# A Minibinder on a Glycosyl Transferase Surface

The surface covered by this binder combines aromatic and aliphatic side chains with scattered polar groups, spread over several helices and a long loop near the end of the chain. It belongs to a glycosyl transferase family 28 C-terminal domain-containing protein from Enterobacteriaceae.

Target sequence, possibly one domain of the protein: MKILVTVGTTRFDKLIKQIASISALPHMANNFFMCQKANGLSNPETENYKEVEFIQSIENEYSHYDLVISHAGAGSIFSLLDHEKKIIIAPNLDRLDKHQSDIAKYMGEKEFAMICWYIEDLENLIINSSSFQPKKFELVRFFKNDEFIDHINNA

Starting minibinder, 66 residues: MKSKEEIKKLVEEAREEAKEYLKGRRPVSGEDKERIFDIVEKFERESGGNLDLIEKFALFRYLLSQ

Here is the predicted structure of the unmutated complex.
């Protein structure tokens, strides 16, 4: 698998360090990991592990990857759903960001993504992702709050 | 809790703010999306409500689609 890992604009060293460690496991040698880590700590690059601080127009890169591991930023999650990507969401709970926790809970409950509540579970989530079948994110359902959508559409 | 008319006014303000930001910014970048979602969160604060995720994403897509 080709795997994109993205943390948005705020470093998430716990996630990136775990990915770097996973990439070094012998049974992970056929998986490629690209980590967008913001200003996070660097890890040694290998044949199957690369890092960058930022990816300009990251949406244009989604088609190159089979799996995206993403922080729970609302803009990132929305874009990944809109591009129908398979997602593991790793909320950054060390930041005390209640919005990331709420988004992750919603996405997991609706089966739009797999959720990494504990970083130590990440390897198993990656392995199990090949059999995960996400429910489709339906645009119509998100626009079918009748009062809100009527208001927005000036109907 | 805000009235329907107050909510409509806040939605219109958010739409105008997003429209002004997005002038000449096609294709919309990831950074641009972050700025537009900030407008959704501003709307949530100004409306005095805890919007559910469906409502936030509906507004977000509406603001992006201009």
């Amino acid at each position: 698998m080709k795997i994109l890992v993205t943390v948005g604009t705020t470093r998430f060293d716990k996630l990136i360090k775990q990915i770097a460690s996973i990439s070094a496991l012998p049974h992970m040698a056929n998986n490629f990991f690209m980590c967008q880590k913001a200003n996070g700590l660097s890890n040694p690059e290998t044949e199957n592990y690369k890092e960058v601080e930022f990816i300009q127009s990251i949406e244009n890169e989604y088609s190159h990857y089979d799996l995206v591991i993403s922080h729970a930023g609302a803009g990132s999650i929305f874009s990944l759903l809109d591009h129908e990507k398979k997602i593991i969401i790793a909320p950054n709970l060390d930041r005390l960001d209640k919005h990331q926790s709420d988004i992750a809970k919603y996405m997991g409950e609706k089966e739009f993504a797999m959720i990494c509540w504990y970083i130590e579970d990440l390897e198993n989530l990656i392995i199990n992702s090949s059999s995960f079948q996400p429910k489709k994110f339906e645009l119509v359902r998100f626009f079918k709050n009748d009062e809100f959508i009527d208001h927005i559409n000036n109907a | 809790m805000k009235s329907k008319e107050e909510i409509k006014k806040l939605v219109e303000e958010a739409r105008e703010e997003a429209k002004e930001y997005l002038k000449g910014r096609r294709p919309v970048s990831g950074e641009d999306k972050e700025r537009i979602f900030d407008i959704v969160e501003k709307f949530e604060r100004e409306s005095g409500g805890n919007l559910d995720l469906i409502e936030k994403f509906a507004l977000f897509r509406y603001l992006l689609s201009q």

The structures and binding effects described here may be plausible, but all are computed, not measured. Each step makes one swap in the current lead, the best design so far, beginning with the starting sequence.

## The target's nonpolar surfaces and their margins

Problem 1. In binder helix 3, what comes of changing alanine 58 to methionine?

Solution. The swap is predicted to weaken binding, so Ala58 stays. Neither version can be placed reliably on the target, leaving no contacts to explain the difference.

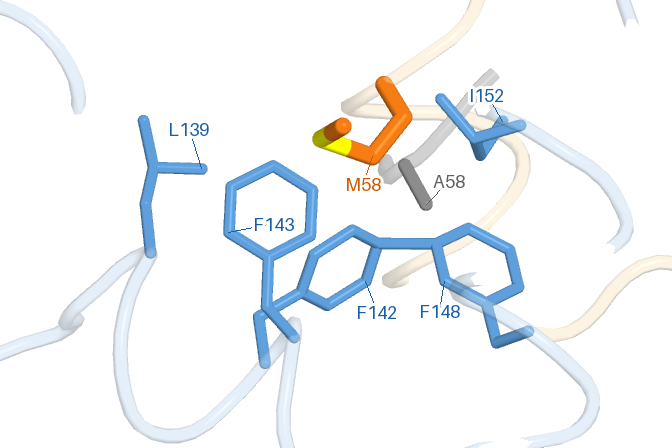
Alanine 58 to methionine, with the old side chain gray, the new one orange and target residues, including Phe142 and Phe148, blue. Throughout, dashed lines are the polar contacts of just the one model drawn; the text follows the consensus of the predictions, so the two can differ.

Problem 2. How does isoleucine 7 to threonine, in binder helix 1, fare?

Solution. It is predicted to strengthen binding, and this variant becomes the current lead. The binder gains a credible placement, with Thr7 against target Ile149. The smaller side chain may fit more easily, though there are no reliable earlier contacts to compare.

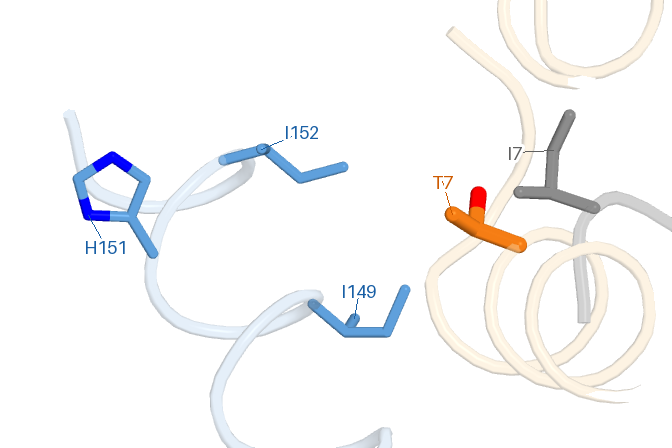
Isoleucine 7 to threonine, with target Ile149, His151 and Ile152.

Problem 3. What follows from phenylalanine 57 to tyrosine in binder helix 3?

Solution. Predicted binding weakens greatly, and Phe57 stays. Its ring nestles among target Ile77, Phe78, Leu81, Phe137 and Leu139, whereas the variant has no dependable placement. Tyrosine's hydroxyl is probably costly to bury in such oily surroundings.

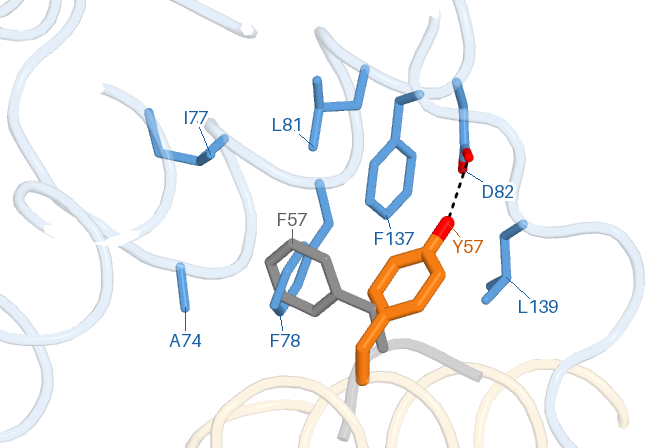
Phenylalanine 57 to tyrosine, with target Ile77, Phe78, Leu81, Phe137 and Leu139.

Problem 4. What about glutamate 34 to valine in binder helix 2?

Solution. This is predicted to weaken binding sharply and is dropped. Glu34 only grazes target Ala74 and Gly75, yet with valine the complex becomes uncertain. Those light contacts hardly explain the loss, though the site may prefer an acidic group.

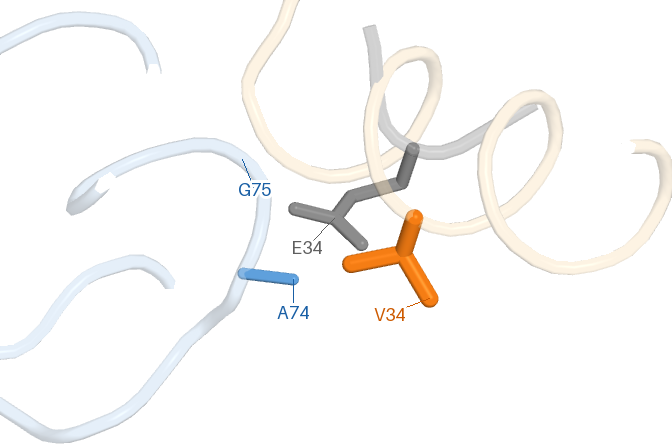
Glutamate 34 to valine, with target Ala74 and Gly75.

Problem 5. How does binder helix 1 respond to valine 11 to leucine?

Solution. Binding is predicted to weaken, so Val11 remains. It rests against target Asn145, Phe148 and Ile149. The leucine variant cannot be positioned with confidence, perhaps because a larger side chain crowds this spot.

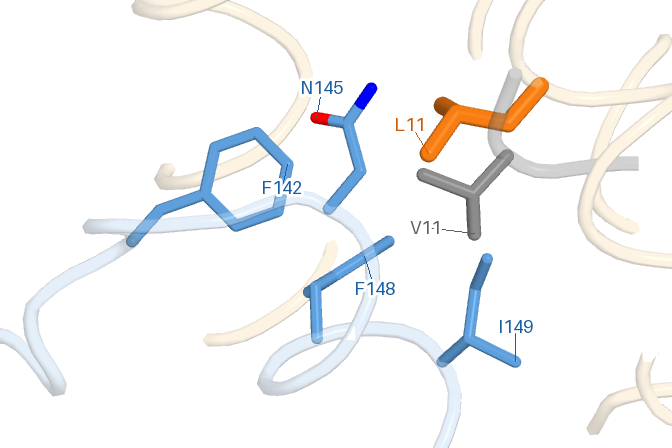
Valine 11 to leucine, with target Asn145, Phe148 and Ile149.

## The binder's charged contacts

Problem 6. What does glutamate 41 to arginine, a charge reversal in binder helix 2, do?

Solution. It is predicted to weaken binding and is set aside. Glu41 hydrogen-bonds to target His99, while the variant's docking is unclear. Arginine's side chain donates hydrogen bonds, so it probably cannot replace glutamate as an acceptor.

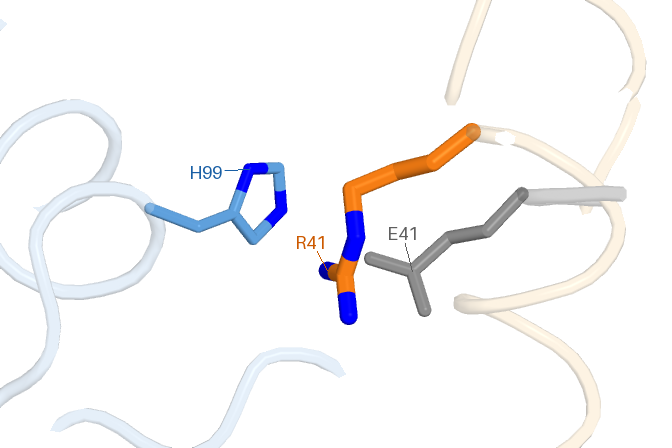
Glutamate 41 to arginine, with target His99.

Problem 7. In binder helix 3, how does glutamate 55 to tryptophan turn out?

Solution. Weaker binding is predicted, and Glu55 is retained. It lies against target His151 and Ile152. Tryptophan leaves the complex unresolved, suggesting that a bulky, rigid ring substitutes poorly for this flexible chain.

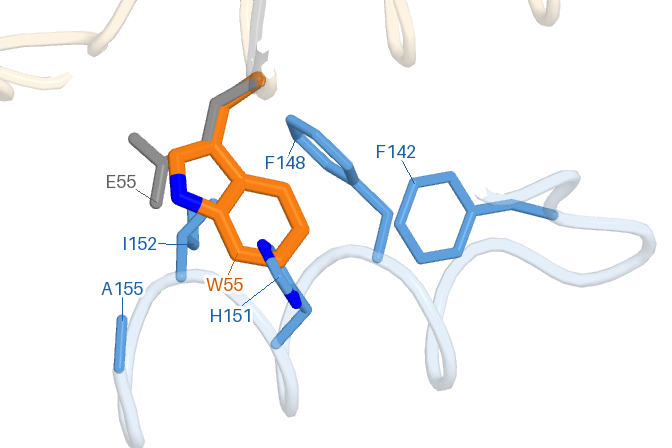
Glutamate 55 to tryptophan, overlaid on the current lead's pose, with target Phe148, His151 and Ile152.

Problem 8. What is the effect of lysine 4 to phenylalanine in binder helix 1?

Solution. The swap is predicted to weaken binding and is discarded. Lys4 leans on target Ile149 and forms a salt bridge with target Asp150. The variant has no trustworthy placement, plausibly because phenylalanine offers nonpolar surface without the complementary charge.

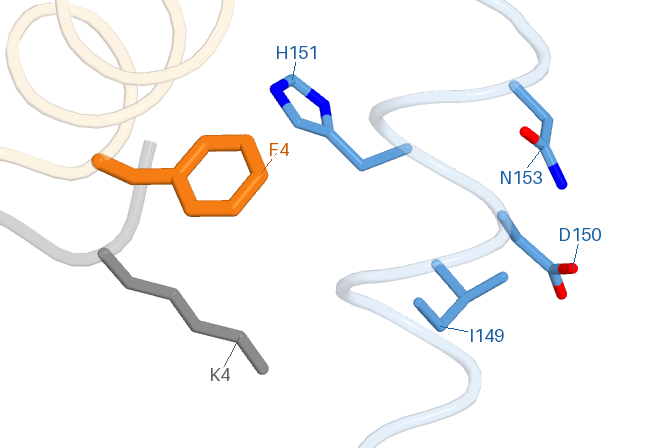
Lysine 4 to phenylalanine, with target Ile149 and Asp150.

## The target's long loop and neighbouring helices

Problem 9. Late in binder helix 3, what does tyrosine 62 to glutamine change?

Solution. Predicted binding is about the same, so the current lead keeps Tyr62. Tyrosine presses against target Phe142, Phe143 and Asn145 and hydrogen-bonds to the last, whereas glutamine merely brushes this region.

Changes elsewhere may compensate. Binder Lys2 gains a backbone hydrogen bond with target Asn153, binder Glu55 hydrogen-bonds to target His151, and binder Arg61 no longer sits near the like charge of target Arg141. However, binder Lys8 loses its salt bridge to target Asp146.

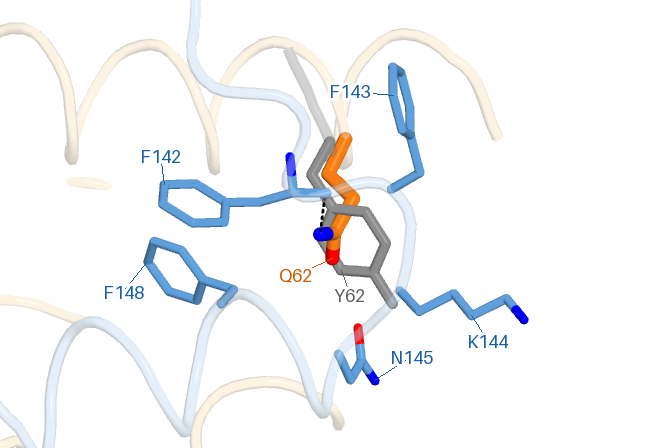
Tyrosine 62 to glutamine, with target Phe142, Phe143 and Asn145.

Problem 10. Next door on the binder, how does arginine 61 to lysine compare?

Solution. It is predicted to weaken binding, and Arg61 stays. Although close to target Arg141, arginine contacts that residue and target Phe78 and Leu139, and forms a salt bridge with target Asp82. Lysine keeps the charge but gives an uncertain complex, so arginine's reach and flat tip may matter.

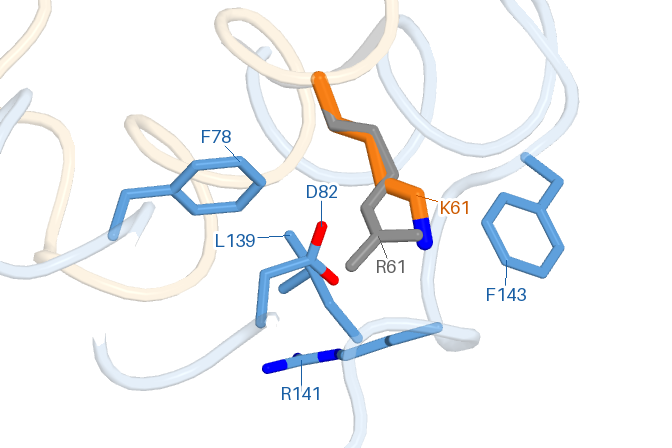
Arginine 61 to lysine, with target Phe78, Asp82, Leu139 and Arg141.

Problem 11. What results from leucine 59 to glutamine in binder helix 3?

Solution. Binding is predicted to weaken severely, so Leu59 remains. It meets the ring of target Phe148, while the variant finds no convincing position. A polar amide probably suits that hydrophobic contact poorly.

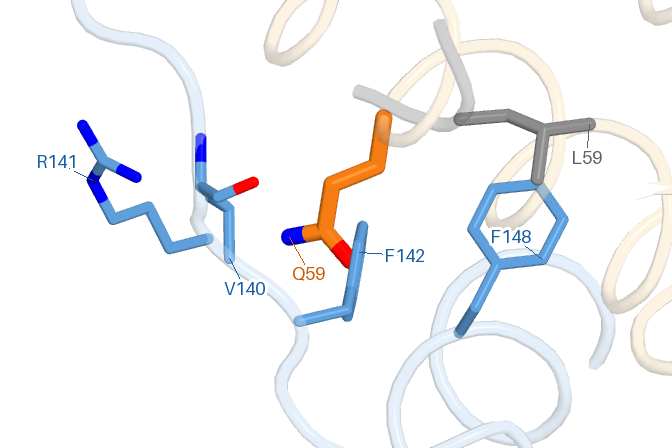
Leucine 59 to glutamine, overlaid on the current lead's pose, with target Phe142 and Phe148.

Problem 12. Back in binder helix 1, how does valine 11 to tyrosine fare?

Solution. The swap is predicted to weaken binding and is not kept. Valine's fit against target Asn145, Phe148 and Ile149 gives way to a doubtful arrangement. Both leucine and tyrosine add bulk, which suggests that room is limited.

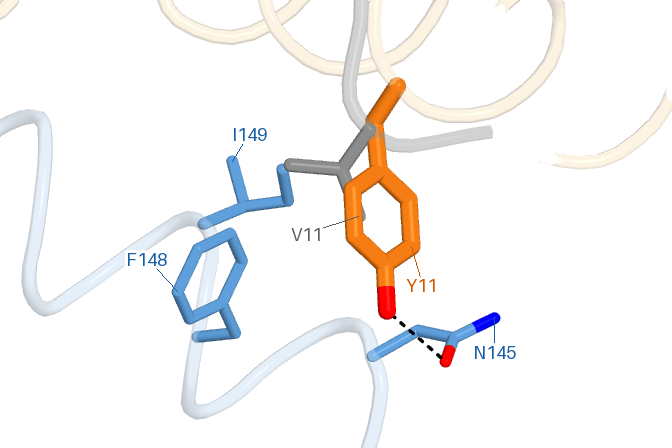
Valine 11 to tyrosine, with target Asn145, Phe148 and Ile149.

Problem 13. At the start of binder helix 3, what does leucine 53 to arginine do?

Solution. Much weaker binding is predicted, and Leu53 stays. It tucks against target Ile103, Tyr106 and Met107. The arginine variant lacks a reliable docking, probably because this largely nonpolar patch accommodates a long, charged side chain badly.

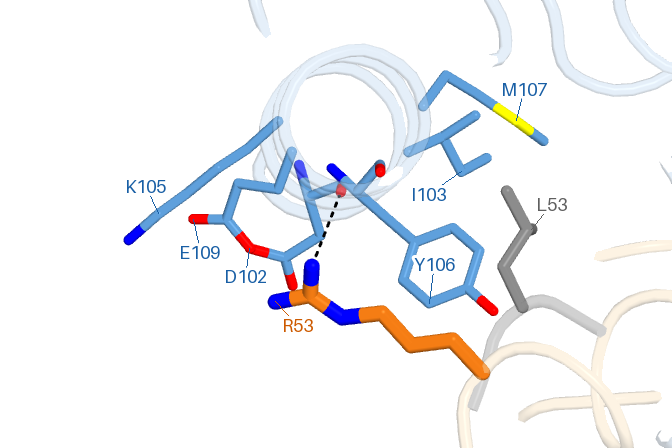
Leucine 53 to arginine, with target Ile103, Tyr106 and Met107.

## The surfaces around target Gly75 and Ile152

Problem 14. What happens with glycine 30 to asparagine, early in binder helix 2?

Solution. This is predicted to strengthen binding, and Asn30 joins the current lead. Glycine makes no lasting contact, but asparagine hydrogen-bonds to target Tyr62 and Ser79 and rests on target Gly75. Binder Glu34 also settles against target Gly73 and Ala74, gaining a hydrogen bond to the latter's backbone. The new amide seems to anchor this end of the helix.

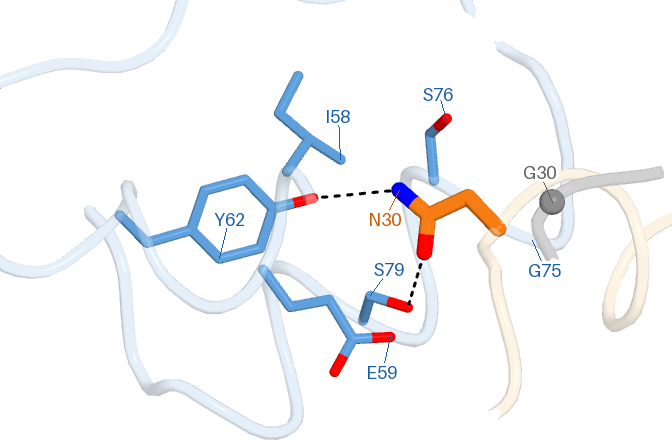
Glycine 30 to asparagine, with target Tyr62, Gly75 and Ser79.

Problem 15. Further along binder helix 2, what about phenylalanine 37 to histidine?

Solution. It is predicted to weaken binding greatly, so Phe37 is retained. The phenyl ring covers target Ala74, while histidine leaves the binder's position in doubt. A smaller, more polar ring presumably makes a poorer partner for alanine's methyl group.

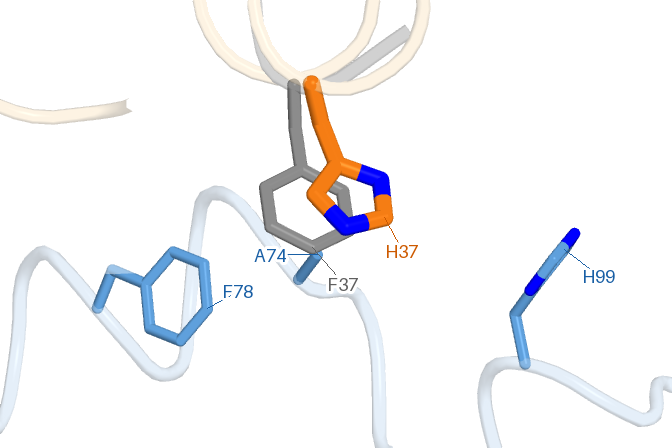
Phenylalanine 37 to histidine, with target Ala74, Phe78 and His99.

Problem 16. How does phenylalanine 60 to methionine, in binder helix 3, turn out?

Solution. The swap is predicted to strengthen binding greatly and enters the current lead. Both side chains lie against target Phe78. Binder Asp52 gains contact with target Tyr106, while binder Glu34 and Glu55 lose touch with target Gly73 and Ile152, respectively. These shifts do not clearly explain so large a gain, although flexible methionine may let the helix seat better.

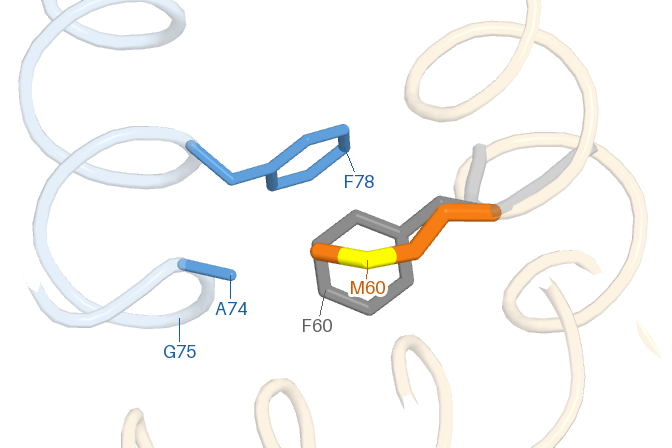
Phenylalanine 60 to methionine, with target Ala74, Gly75 and Phe78.

Problem 17. In binder helix 2, what follows from glutamate 34 to aspartate?

Solution. Predicted binding is essentially unchanged, and Glu34 stays. Aspartate keeps the hydrogen bonds to the backbone of target Ala74 and Gly75, though it loses the close fit against Ala74. Together with the valine result, this suggests that the carboxylate matters more than chain length. Acidic groups often suit the exposed backbone NH groups at the start of a helix.

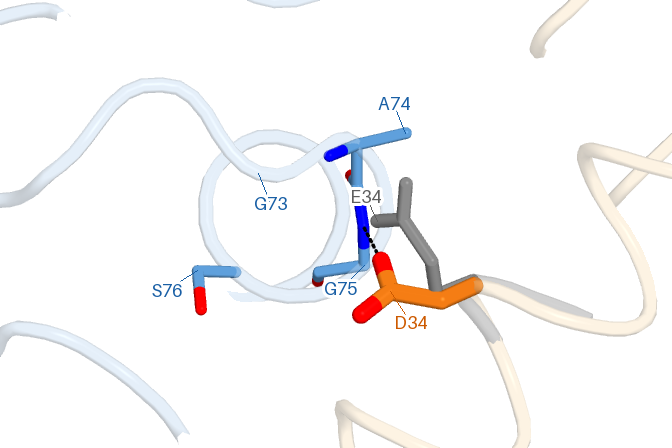
Glutamate 34 to aspartate, with target Ala74 and Gly75.

Problem 18. What does glycine 49 to alanine do in the loop before binder helix 3?

Solution. It is predicted to leave binding about level and is not carried forward. Glycine has no persistent contact, and alanine only skims target Ile152. Binder Leu51 gains contact with target Phe148 and Ile152 as binder Phe43 parts from that isoleucine, possibly an even trade.

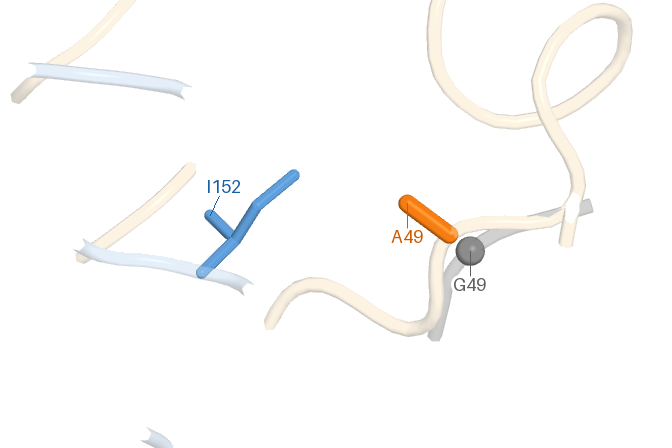
Glycine 49 to alanine, with target Ile152.

## The whole interface

The best design combines isoleucine 7 to threonine, glycine 30 to asparagine and phenylalanine 60 to methionine. It is predicted to bind far more strongly than the start, with a confidently modelled interface.

Final sequence: MKSKEETKKLVEEAREEAKEYLKGRRPVSNEDKERIFDIVEKFERESGGNLDLIEKFALMRYLLSQ

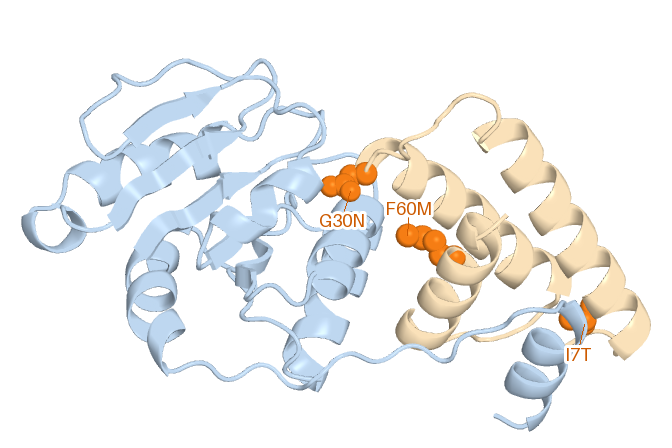
The final complex, with the target pale blue, the binder pale orange and side chains that differ from the start as orange spheres.

The predictions favor a hydrophobic centre on the binder: Leu53 against target Ile103, Tyr106 and Met107, Phe57 and Met60 around target Phe78, Leu59 on target Phe148, and Phe37 over target Ala74. Beside target Ile149, they prefer the binder's compact Thr7 and Val11.

Around that centre, they favor matched polar groups on the binder: an amide at 30 for target Tyr62 and Ser79, an acid at 34 for the backbone of target Ala74 and Gly75, Glu41 for target His99, Lys4 for target Asp150, and Arg61 for target Asp82. Binder positions 49 and 62 tolerate the swaps tried.

They disfavor added polarity at binder positions 37, 53, 57 and 59, extra bulk at 11, 55 and 58, losing the matching charge or hydrogen bonding at 4, 34 and 41, and treating lysine as equivalent to arginine at 61.